Contacts at the Trp67 Site of a DUF7079 Domain Protein and Their Response to Mutation in a Minibinder

The most distinctive residue of this site is a tryptophan, exposed in a loop of the target and flanked by acidic side chains. The target is a DUF7079 domain-containing protein from Malaciobacter molluscorum, and the binder is a small helical protein. Structures and outcomes alike were computed from predicted interfaces, and none has been measured.

Target sequence: MNNDDQLKMWRALSDLFLDTEIEDYIYKYVARTVSECGLSLAEAEEILWYEVYPVLEGNLRIITGVWEGWSDSWLLQNLPAPVRPNSIHGDPSIIKEIKRCWQCVTEAYESQNV
Starting binder sequence: QMSEELQEAMAEVDRVAVEMAKNDRTLSKSELKAKLKSIAKKVKKEEDGYYAPKLKSKIRRLLKQLQ

Predicted starting complex, target first:
Amino acid sequence: MNNDDQLKMWRALSDLFLDTEIEDYIYKYVARTVSECGLSLAEAEEILWYEVYPVLEGNLRIITGVWEGWSDSWLLQNLPAPVRPNSIHGDPSIIKEIKRCWQCVTEAYESQNV
Amino acid sequence: QMSEELQEAMAEVDRVAVEMAKNDRTLSKSELKAKLKSIAKKVKKEEDGYYAPKLKSKIRRLLKQLQ
Repeated sequence: MNNDDQLKMWRALSDLFLDTEIEDYIYKYVARTVSECGLSLAEAEEILWYEVYPVLEGNLRIITGVWEGWSDSWLLQNLPAPVRPNSIHGDPSIIKEIKRCWQCVTEAYESQNV
Repeated sequence: QMSEELQEAMAEVDRVAVEMAKNDRTLSKSELKAKLKSIAKKVKKEEDGYYAPKLKSKIRRLLKQLQ
């Protein structure tokens, strides 16, 4: 995956962590981005859990979190971690919500490819 | 690219969200609802496909929280 595709995938996945209602058009956008980047759903889910979630899950814990999106420069500065975590930790309710969102993305992806 | 009207509306909504989070806010629920509805009217015709839906979703969420 090239740098442009990596940034596109980070931008799309980051929208699942916005402090707002996450609606169907977001799930479709994420699914479309997975296809445009040439990734499988499994590869995209690895990026979600190991690159995006560890950095952005905290946005779902605060009352006035980012809701309009993160800039490309912010994502480039903050998502590349020197070391991926070896396991997924955090608030079970947030993990459950992100799993629910990912299921919605998966459904949109399969709908686009039928 | 976001219009100046959409940028202003997003900043206004963010200010409302911050005010709602205060323990000692100076505006009533009714005043906050009126502000959110006013912002929604200003941007009703925005056709941006990325930021305008986010603004609309945020306004809906904040109005639910003021119930």

The tryptophan is Trp67 of the target. Around it lie the target's acidic residues Asp15, Asp19, Glu21, Glu23 and Glu68, with a greasy patch at Ile62 and Ile63. In the starting design, Met10, Val13 and Asp14 on the binder's first helix and Leu55 on its third helix met Trp67, Asp14 through a hydrogen bond. The third helix also supplied positive charge: Lys54 paired with Asp15, Lys58 and Arg61 with Asp19, Arg60 with Glu23, and Lys64 with Glu21. Each mutant below was built on the best design so far. If it was predicted to bind better, its swaps were kept; otherwise they were dropped.

The first mutant carried Y50N, in a binder loop, and R61Q, on the third helix. For this variant, predicted affinity for the target fell relative to the starting design. Tyr50 had hydrogen-bonded to Asp15 and lain against Tyr29 of the target, while Arg61 had formed a salt bridge with Asp19 and rested on Asp19 and Thr20. The model gave no dependable placement for the new side chains. Glutamine is neutral, so losing a positive charge beside Asp19 may have been part of the cost.

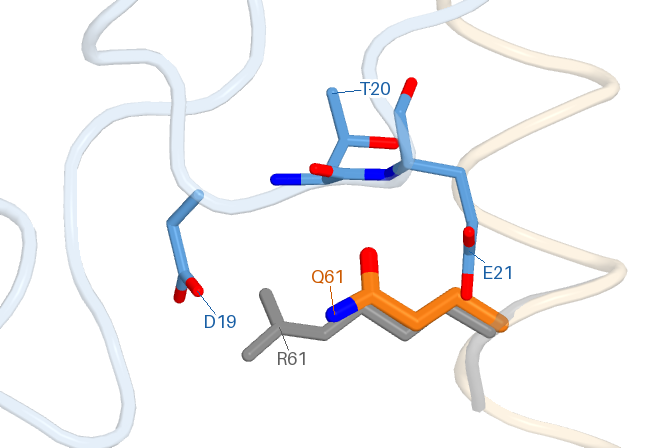
R61Q in the binder, laid onto the earlier design's pose, with the old side chain in gray, the new one in orange and target residues Asp19, Thr20 and Glu21 in blue. Throughout, dashed lines are the polar contacts of just the one model drawn; some don't hold up in repeat predictions, and the text doesn't count them.

The next mutant combined D14L on the first helix with Y51F at the start of the third. It was predicted to be a worse binder than the best design so far, which was still the starting one. Asp14 had hydrogen-bonded to Trp67, although its negative charge sat near that of Glu68; Tyr51 had only grazed Glu68. The new contacts could not be read with confidence. Leucine cannot make a side-chain hydrogen bond, and that loss probably outweighed any relief from the neighboring like charge.

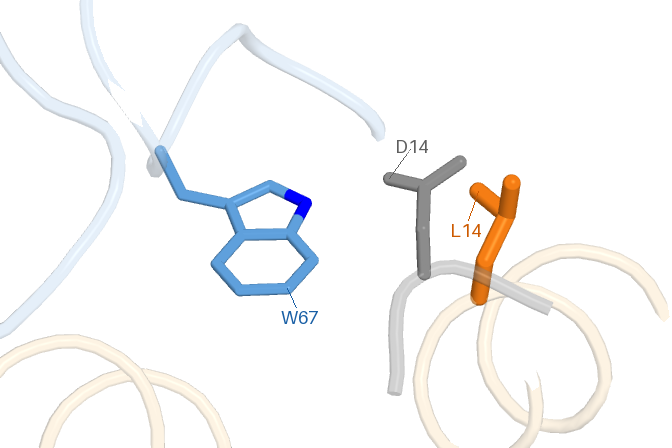
D14L in the binder, with Trp67 of the target.

K58H and R60K, both on the third helix, came next. Together they likely made the binder tighter than the best design so far, and this mutant took its place. Lys58 had paired with Asp19 and packed against Thr20 and Trp67. His58 gave up the salt bridge but kept its side-chain hydrogen bond to the backbone of Asp19, its own backbone's hydrogen bond to Thr20, and its packing on Trp67. Lys60 preserved the salt bridge that Arg60 had made with Glu23. Histidine's aromatic ring may suit the tryptophan surface, though the two swaps were not separated.

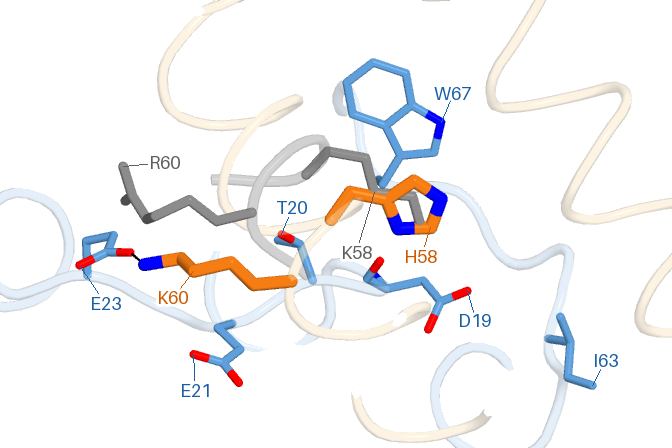
K58H and R60K in the binder, with target residues Asp19, Thr20, Glu21, Glu23, Ile63 and Trp67.

Another mutant joined Y50W to R61K. Predicted affinity for the target after these swaps was greatly reduced. In the best design so far, Tyr50 came only marginally near Tyr25 of the target, whereas Arg61 paired with Asp19, packed on Asp19 and Thr20, and hydrogen-bonded to the backbone of Ile63. Lysine keeps the positive charge, so charge loss cannot account for the result. With neither new side chain reliably placed, the contacts left the cause open.

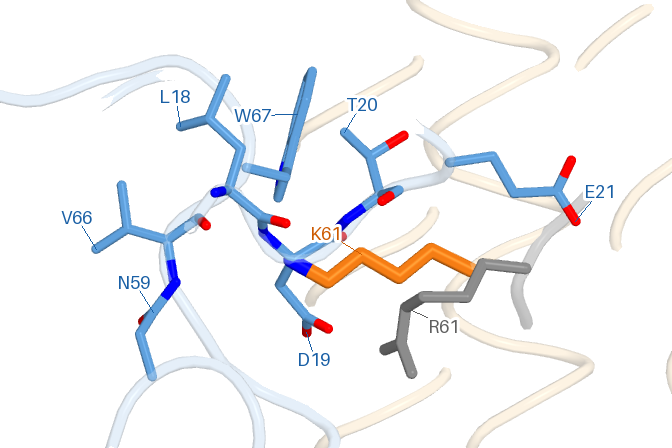
R61K in the binder, laid onto the earlier design's pose, with target residues Leu18, Asp19, Thr20, Glu21, Asn59, Val66 and Trp67.

M10K, on the first helix, was then tried alongside R61K. The pair was predicted to render the binder far less potent at binding the target. Met10 had packed on Trp67, and Arg61 had held the same contacts with Asp19, Thr20 and Ile63 as before. No trustworthy new contacts emerged. Replacing a greasy side chain with a charged one against Trp67 may have hurt, but R61K was present as well.

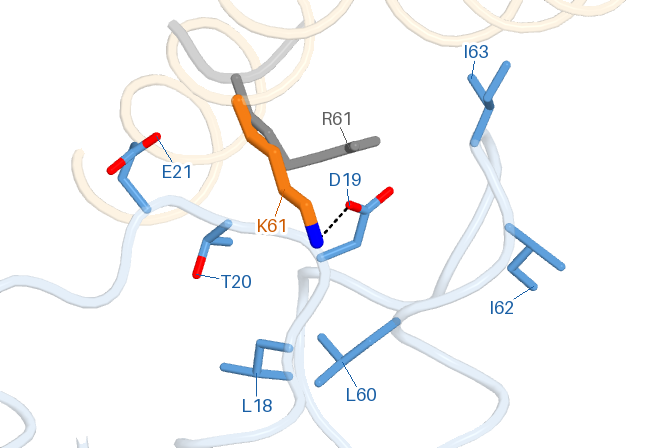
R61K in the binder, with target residues Leu18, Asp19, Thr20, Glu21, Leu60, Ile62 and Ile63.

The following mutant held L55Y and R61Q, both on the third helix. These swaps were expected to lower affinity for the target by a wide margin. Leu55 had packed against Trp67, and Arg61 had bridged to Asp19. Tyrosine is bulkier than leucine and may not have fitted the same space, while glutamine again removed a charge. The new arrangement was uncertain, and the two effects cannot be told apart.

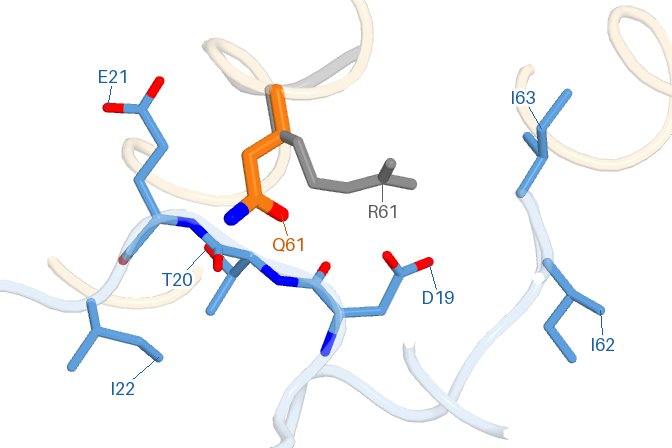
R61Q in the binder, laid onto the earlier design's pose, with target residues Asp19, Thr20, Glu21, Ile22, Ile62 and Ile63.

K54F and L62G were paired next, again on the third helix. For this variant, predicted affinity fell far below that of the best design so far. Lys54 had packed on Leu18, Trp67 and Glu68, with a side-chain hydrogen bond to the backbone of Glu68 and a backbone hydrogen bond to Thr20. Leu62 had made only slight contact with Ile63. Phenylalanine can pack but carries no charge or hydrogen-bonding group, a plausible loss in this acidic setting. L62G may also have contributed, since glycine tends to weaken helices.

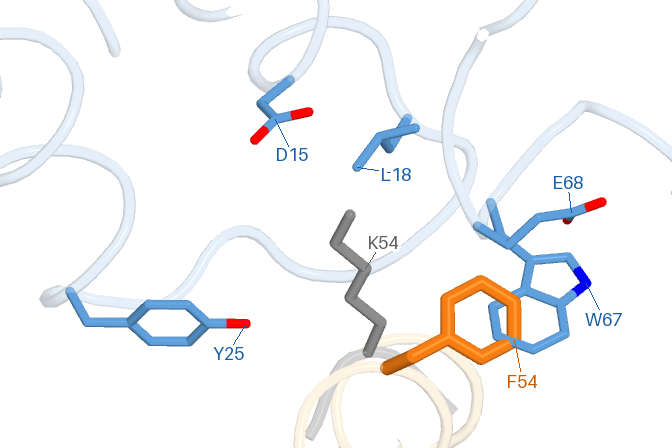
K54F in the binder, laid onto the earlier design's pose, with target residues Asp15, Leu18, Tyr25, Trp67 and Glu68.

Toward the end of the third helix, a mutant brought in K64E and Q65W. It was predicted to be a much worse binder. Lys64 had formed a salt bridge with Glu21, and Gln65 had lightly touched Ile63. Glutamate at position 64 would set like charge against Glu21, which probably counted against the pair. How tryptophan behaved at position 65 could not be judged from this result.

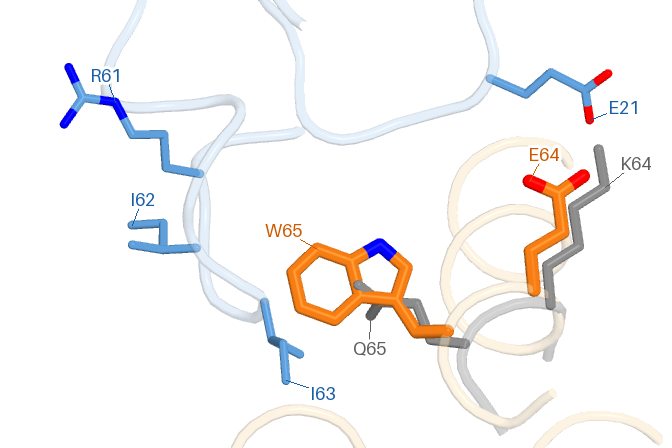
K64E and Q65W in the binder, with target residues Glu21, Arg61, Ile62 and Ile63.

V18N, on the first helix, was coupled with K64R on the third. The two likely made the binder looser than the best design so far. Val18 had been only marginally in reach of Thr64, and Lys64 had paired with Glu21. Arginine retains the positive charge, so the charge argument does not apply here. The contacts did not show which swap was at fault.

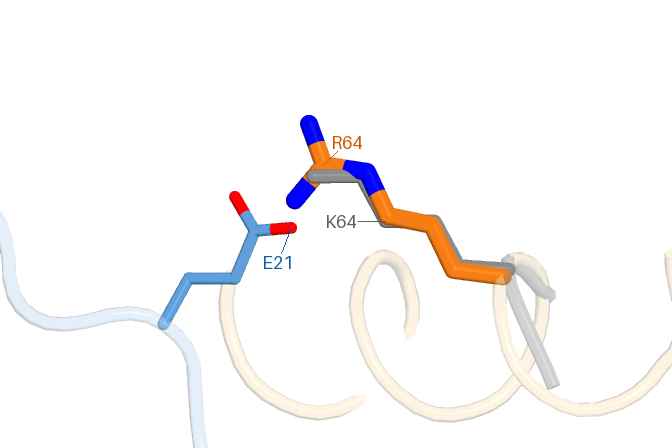
K64R in the binder, laid onto the earlier design's pose, with Glu21 of the target.

T26V, in a binder loop, and Q65Y, on the third helix, made up the next mutant. Predicted affinity for the target after these swaps was greatly improved, and both were carried forward. Position 26 had no steady target contact before or after. At position 65, the slight touch of glutamine on Ile63 became proper packing by tyrosine. Nearby, Ser57 gained packing on Thr20 and a backbone-to-backbone hydrogen bond with Glu21, while the backbone hydrogen bonds from positions 54 and 58 to Thr20 disappeared. The larger aromatic side chain over Ile63 may explain part of the gain, but T26V was not tested apart from it.

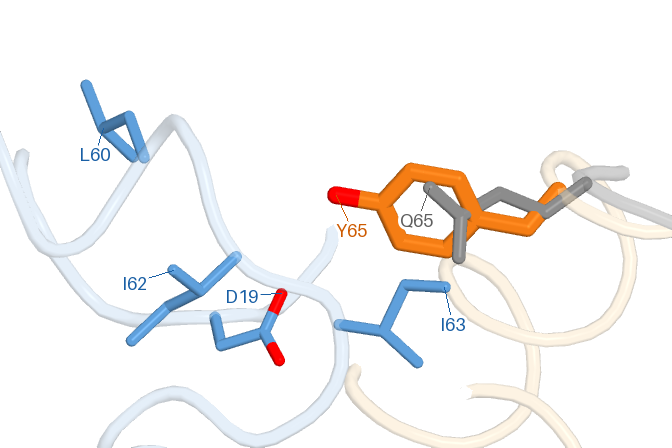
Q65Y in the binder, with target residues Asp19, Leu60, Ile62 and Ile63.

Two positions away from the target changed together in the next mutant: N23G in a loop and A40K on the second helix. The swaps were predicted to render the binder more potent at binding the target, and the mutant became the best design so far. Neither residue made steady target contact before or after, and the only listed change was the loss of a hydrogen bond from Arg61 to the backbone of Leu60. The contacts therefore do not explain the improvement; an effect on the binder's own fold is possible.

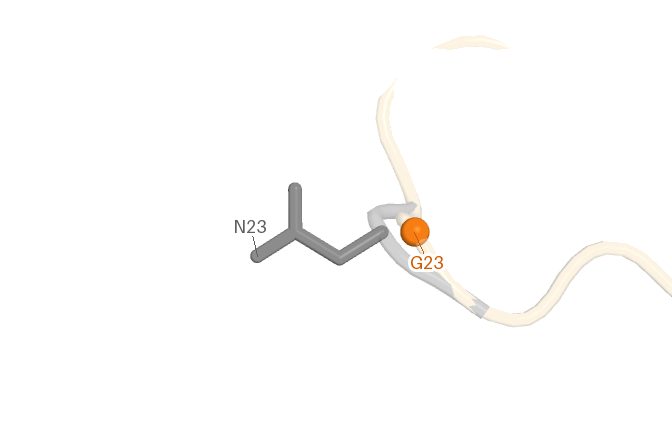
N23G in the binder, with no target residue close enough to be drawn.

D14E and P53D followed, on the first and third helices. They were expected to lower affinity for the target severely. Asp14 had hydrogen-bonded to Trp67, and Pro53 had sat at the margin of Tyr25. Neither replacement kept a steady contact, and Tyr50 also lost its side-chain hydrogen bond to the backbone of Glu68. Glutamate has the same charge as aspartate but is longer, so size may matter at position 14. P53D, which added negative charge, could have done harm too.

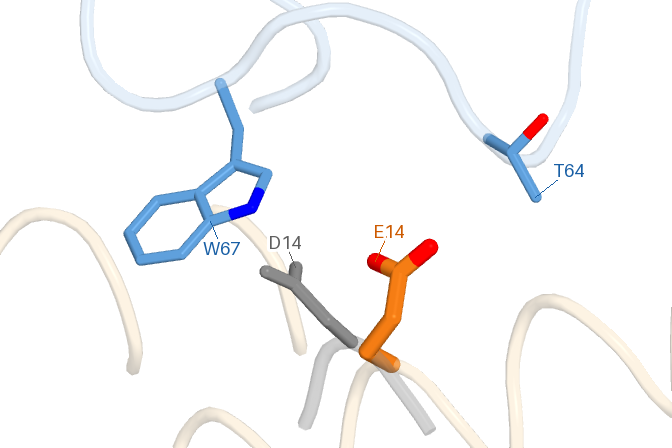
D14E in the binder, with target residues Thr64 and Trp67.

The neighboring swaps R61L and L62I formed another mutant. For this variant, predicted affinity dropped far below that of the best design so far. Leu61 still packed on Asp19 and Thr20 but lost the salt bridge with Asp19 that Arg61 had made. Ile62 lost the faint contact that Leu62 had kept with Ile63, while Tyr51 gained packing on Glu68. The missing charge pair at Asp19 is the likeliest visible cost, though L62I was not tested separately.

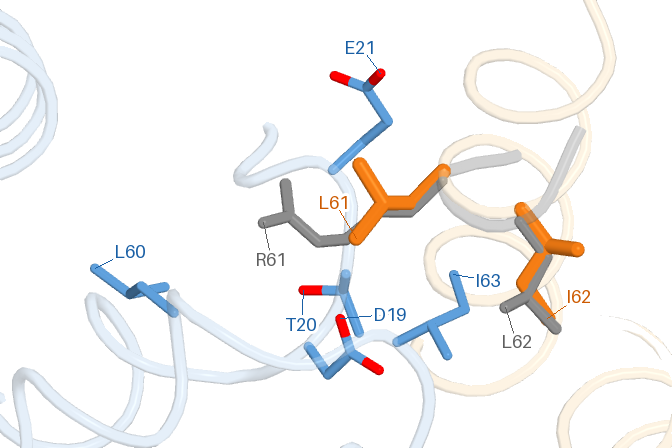
R61L and L62I in the binder, with target residues Asp19, Thr20, Glu21, Leu60 and Ile63.

R61M was next joined to Y65Q, which restored the original residue at position 65. The mutant was predicted to be a much worse binder. Arg61 had paired with Asp19, and Tyr65 had hydrogen-bonded to Asp19 while packing on Ile63. The replacements had no reliable placement. Methionine is uncharged, and glutamine lacks an aromatic ring, so either swap could have weakened this corner.

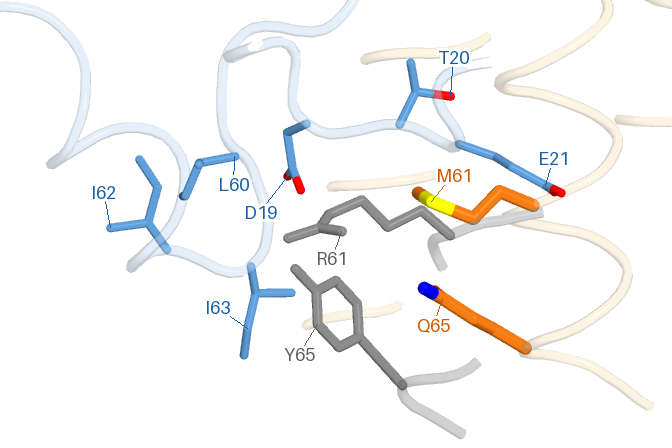
R61M and Y65Q in the binder, with target residues Asp19, Thr20, Glu21, Leu60, Ile62 and Ile63.

K54V and S57N changed two contact residues on the third helix. They likely made the binder far looser than the best design so far. Lys54 had bridged to Asp15 and packed on Leu18, Trp67 and Glu68. Ser57 had packed on Thr20 and Glu21, hydrogen-bonded to Glu23, and shared a backbone-to-backbone hydrogen bond with Glu21. Valine cannot replace lysine's charge near Asp15, and asparagine is larger than serine; the uncertain new pose did not show which mattered more.

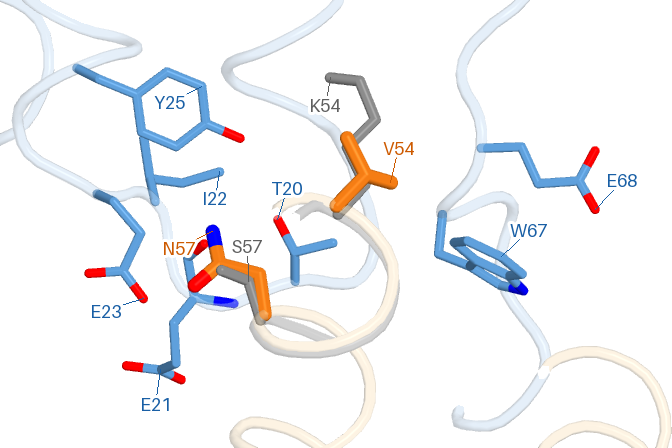
K54V and S57N in the binder, laid onto the earlier design's pose, with target residues Thr20, Glu21, Ile22, Glu23, Tyr25, Trp67 and Glu68.

M10K returned in another mutant, this time with K54Q. Predicted affinity for the target after the two swaps was greatly reduced. Lys10 still packed on Trp67 and even gained a salt bridge with Glu68. Gln54 kept its packing on Trp67 and Glu68 and hydrogen-bonded to their backbones, but lost the salt bridge with Asp15 and the contact with Leu18. Hydrogen bonds from Asp14 to Trp67 and from Tyr50 to the backbone of Glu68 vanished as well. The new charge pair at position 10 evidently did not make up for these losses in the prediction.

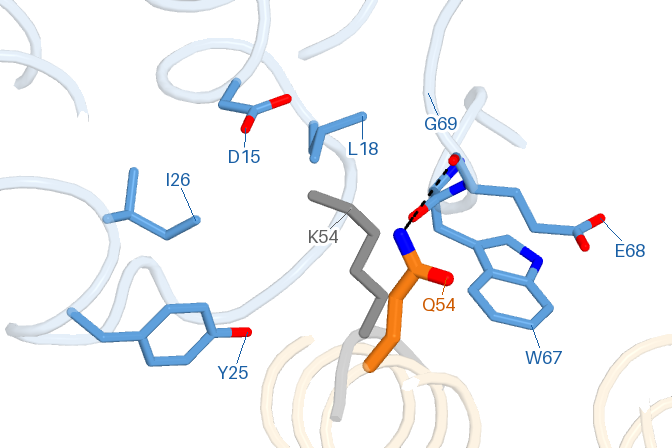
K54Q in the binder, with target residues Asp15, Leu18, Tyr25, Ile26, Trp67, Glu68 and Gly69.

Y50F and Y65F each removed a hydroxyl group from a tyrosine. Together they were predicted to render the binder far less potent at binding the target. Tyr50 had hydrogen-bonded to the backbone of Glu68, where Phe50 made only fleeting contact. Phe65 still packed on Ile63 but lost the hydrogen bond to Asp19. The salt bridge between Lys54 and Asp15 was also gone, replaced by a hydrogen bond to the backbone of Glu68. The loss of polar contacts fits the decline, without showing which tyrosine mattered more.

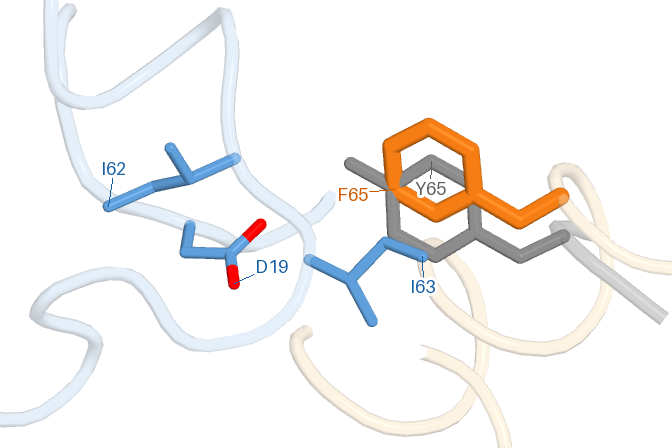
Y65F in the binder, with target residues Asp19, Ile62 and Ile63.

V18L, on the first helix, was combined with Y65K on the third. The pair was expected to raise affinity for the target, and the mutant became the best design so far. Leu18, like Val18, only skimmed Thr64. Lys65 kept the packing on Ile63, exchanged tyrosine's hydrogen bond to Asp19 for a salt bridge, and added hydrogen bonds to the backbones of Ile62 and Ile63. Arg61 gained a salt bridge with Glu21, while Lys54 lost its packing on Glu68. Positive charge beside Asp19 is a reasonable explanation, although V18L may have helped.

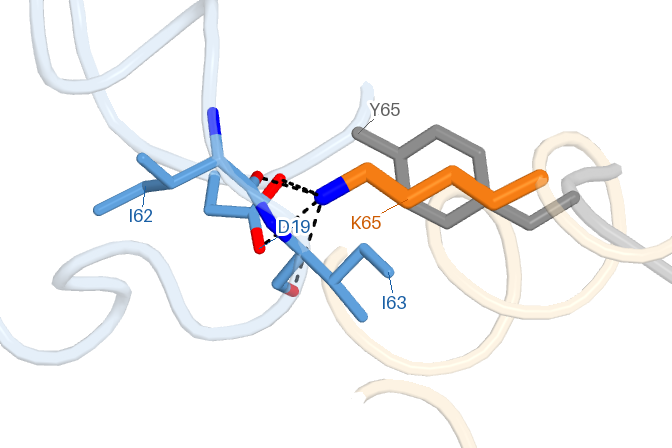
Y65K in the binder, with target residues Asp19, Ile62 and Ile63.

This last mutant was the best design overall, with predicted binding far better than that of the start. It differed from the starting design by V18L, N23G, T26V, A40K, K58H, R60K and Q65K.

Final binder sequence: QMSEELQEAMAEVDRVALEMAKGDRVLSKSELKAKLKSIKKKVKKEEDGYYAPKLKSHIKRLLKKLQ

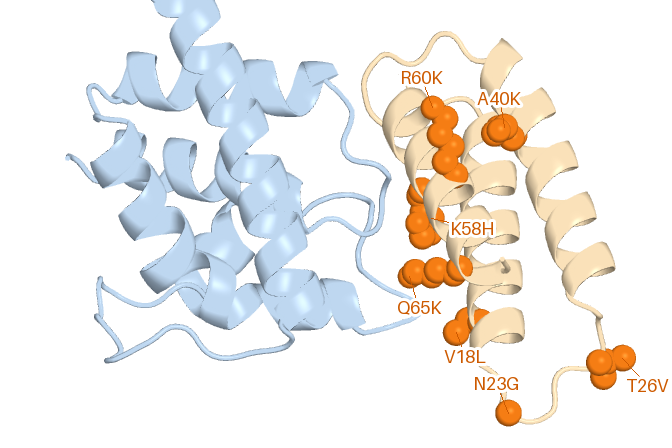
The whole final complex, with the target in pale blue, the binder in pale orange, and the side chains that differ from the start as orange spheres.

Taken together, the predictions favor a binder that covers Trp67 with greasy side chains and surrounds it with well-placed positive charge. At Trp67, they favor methionine at position 10, leucine at 55 and histidine at 58, with aspartate at 14 supplying a hydrogen bond. Both leucine and glutamate at position 14 appeared in weaker mutants, so neither greasiness nor negative charge alone seems sufficient there. Lysine at 54 is favored for reaching Asp15 while packing on Trp67; phenylalanine, valine and glutamine all appeared in much weaker mutants.

Along the acidic loop, the predictions favor lysine at 60 for Glu23, arginine at 61 for Asp19, Thr20 and Glu21, and lysine at 64 for Glu21. Every replacement of Arg61 accompanied a loss, including lysine, so charge alone may not be enough. Serine at 57 and tyrosine at 50 also appear worth keeping for their hydrogen bonds. Position 65 is best served by a side chain that both packs on Ile63 and makes a polar or charged contact with Asp19: tyrosine did this, and lysine came out ahead of it.

What the predictions advise against is negative charge facing Glu21, neutral side chains in place of Lys54 or Arg61, and the loss of polar groups near Asp19 and Glu68. These lessons remain provisional, because every mutant carried two swaps and no single change was isolated. The gains that came with N23G and A40K also suggest that positions away from the target deserve attention, even where contacts offer no explanation.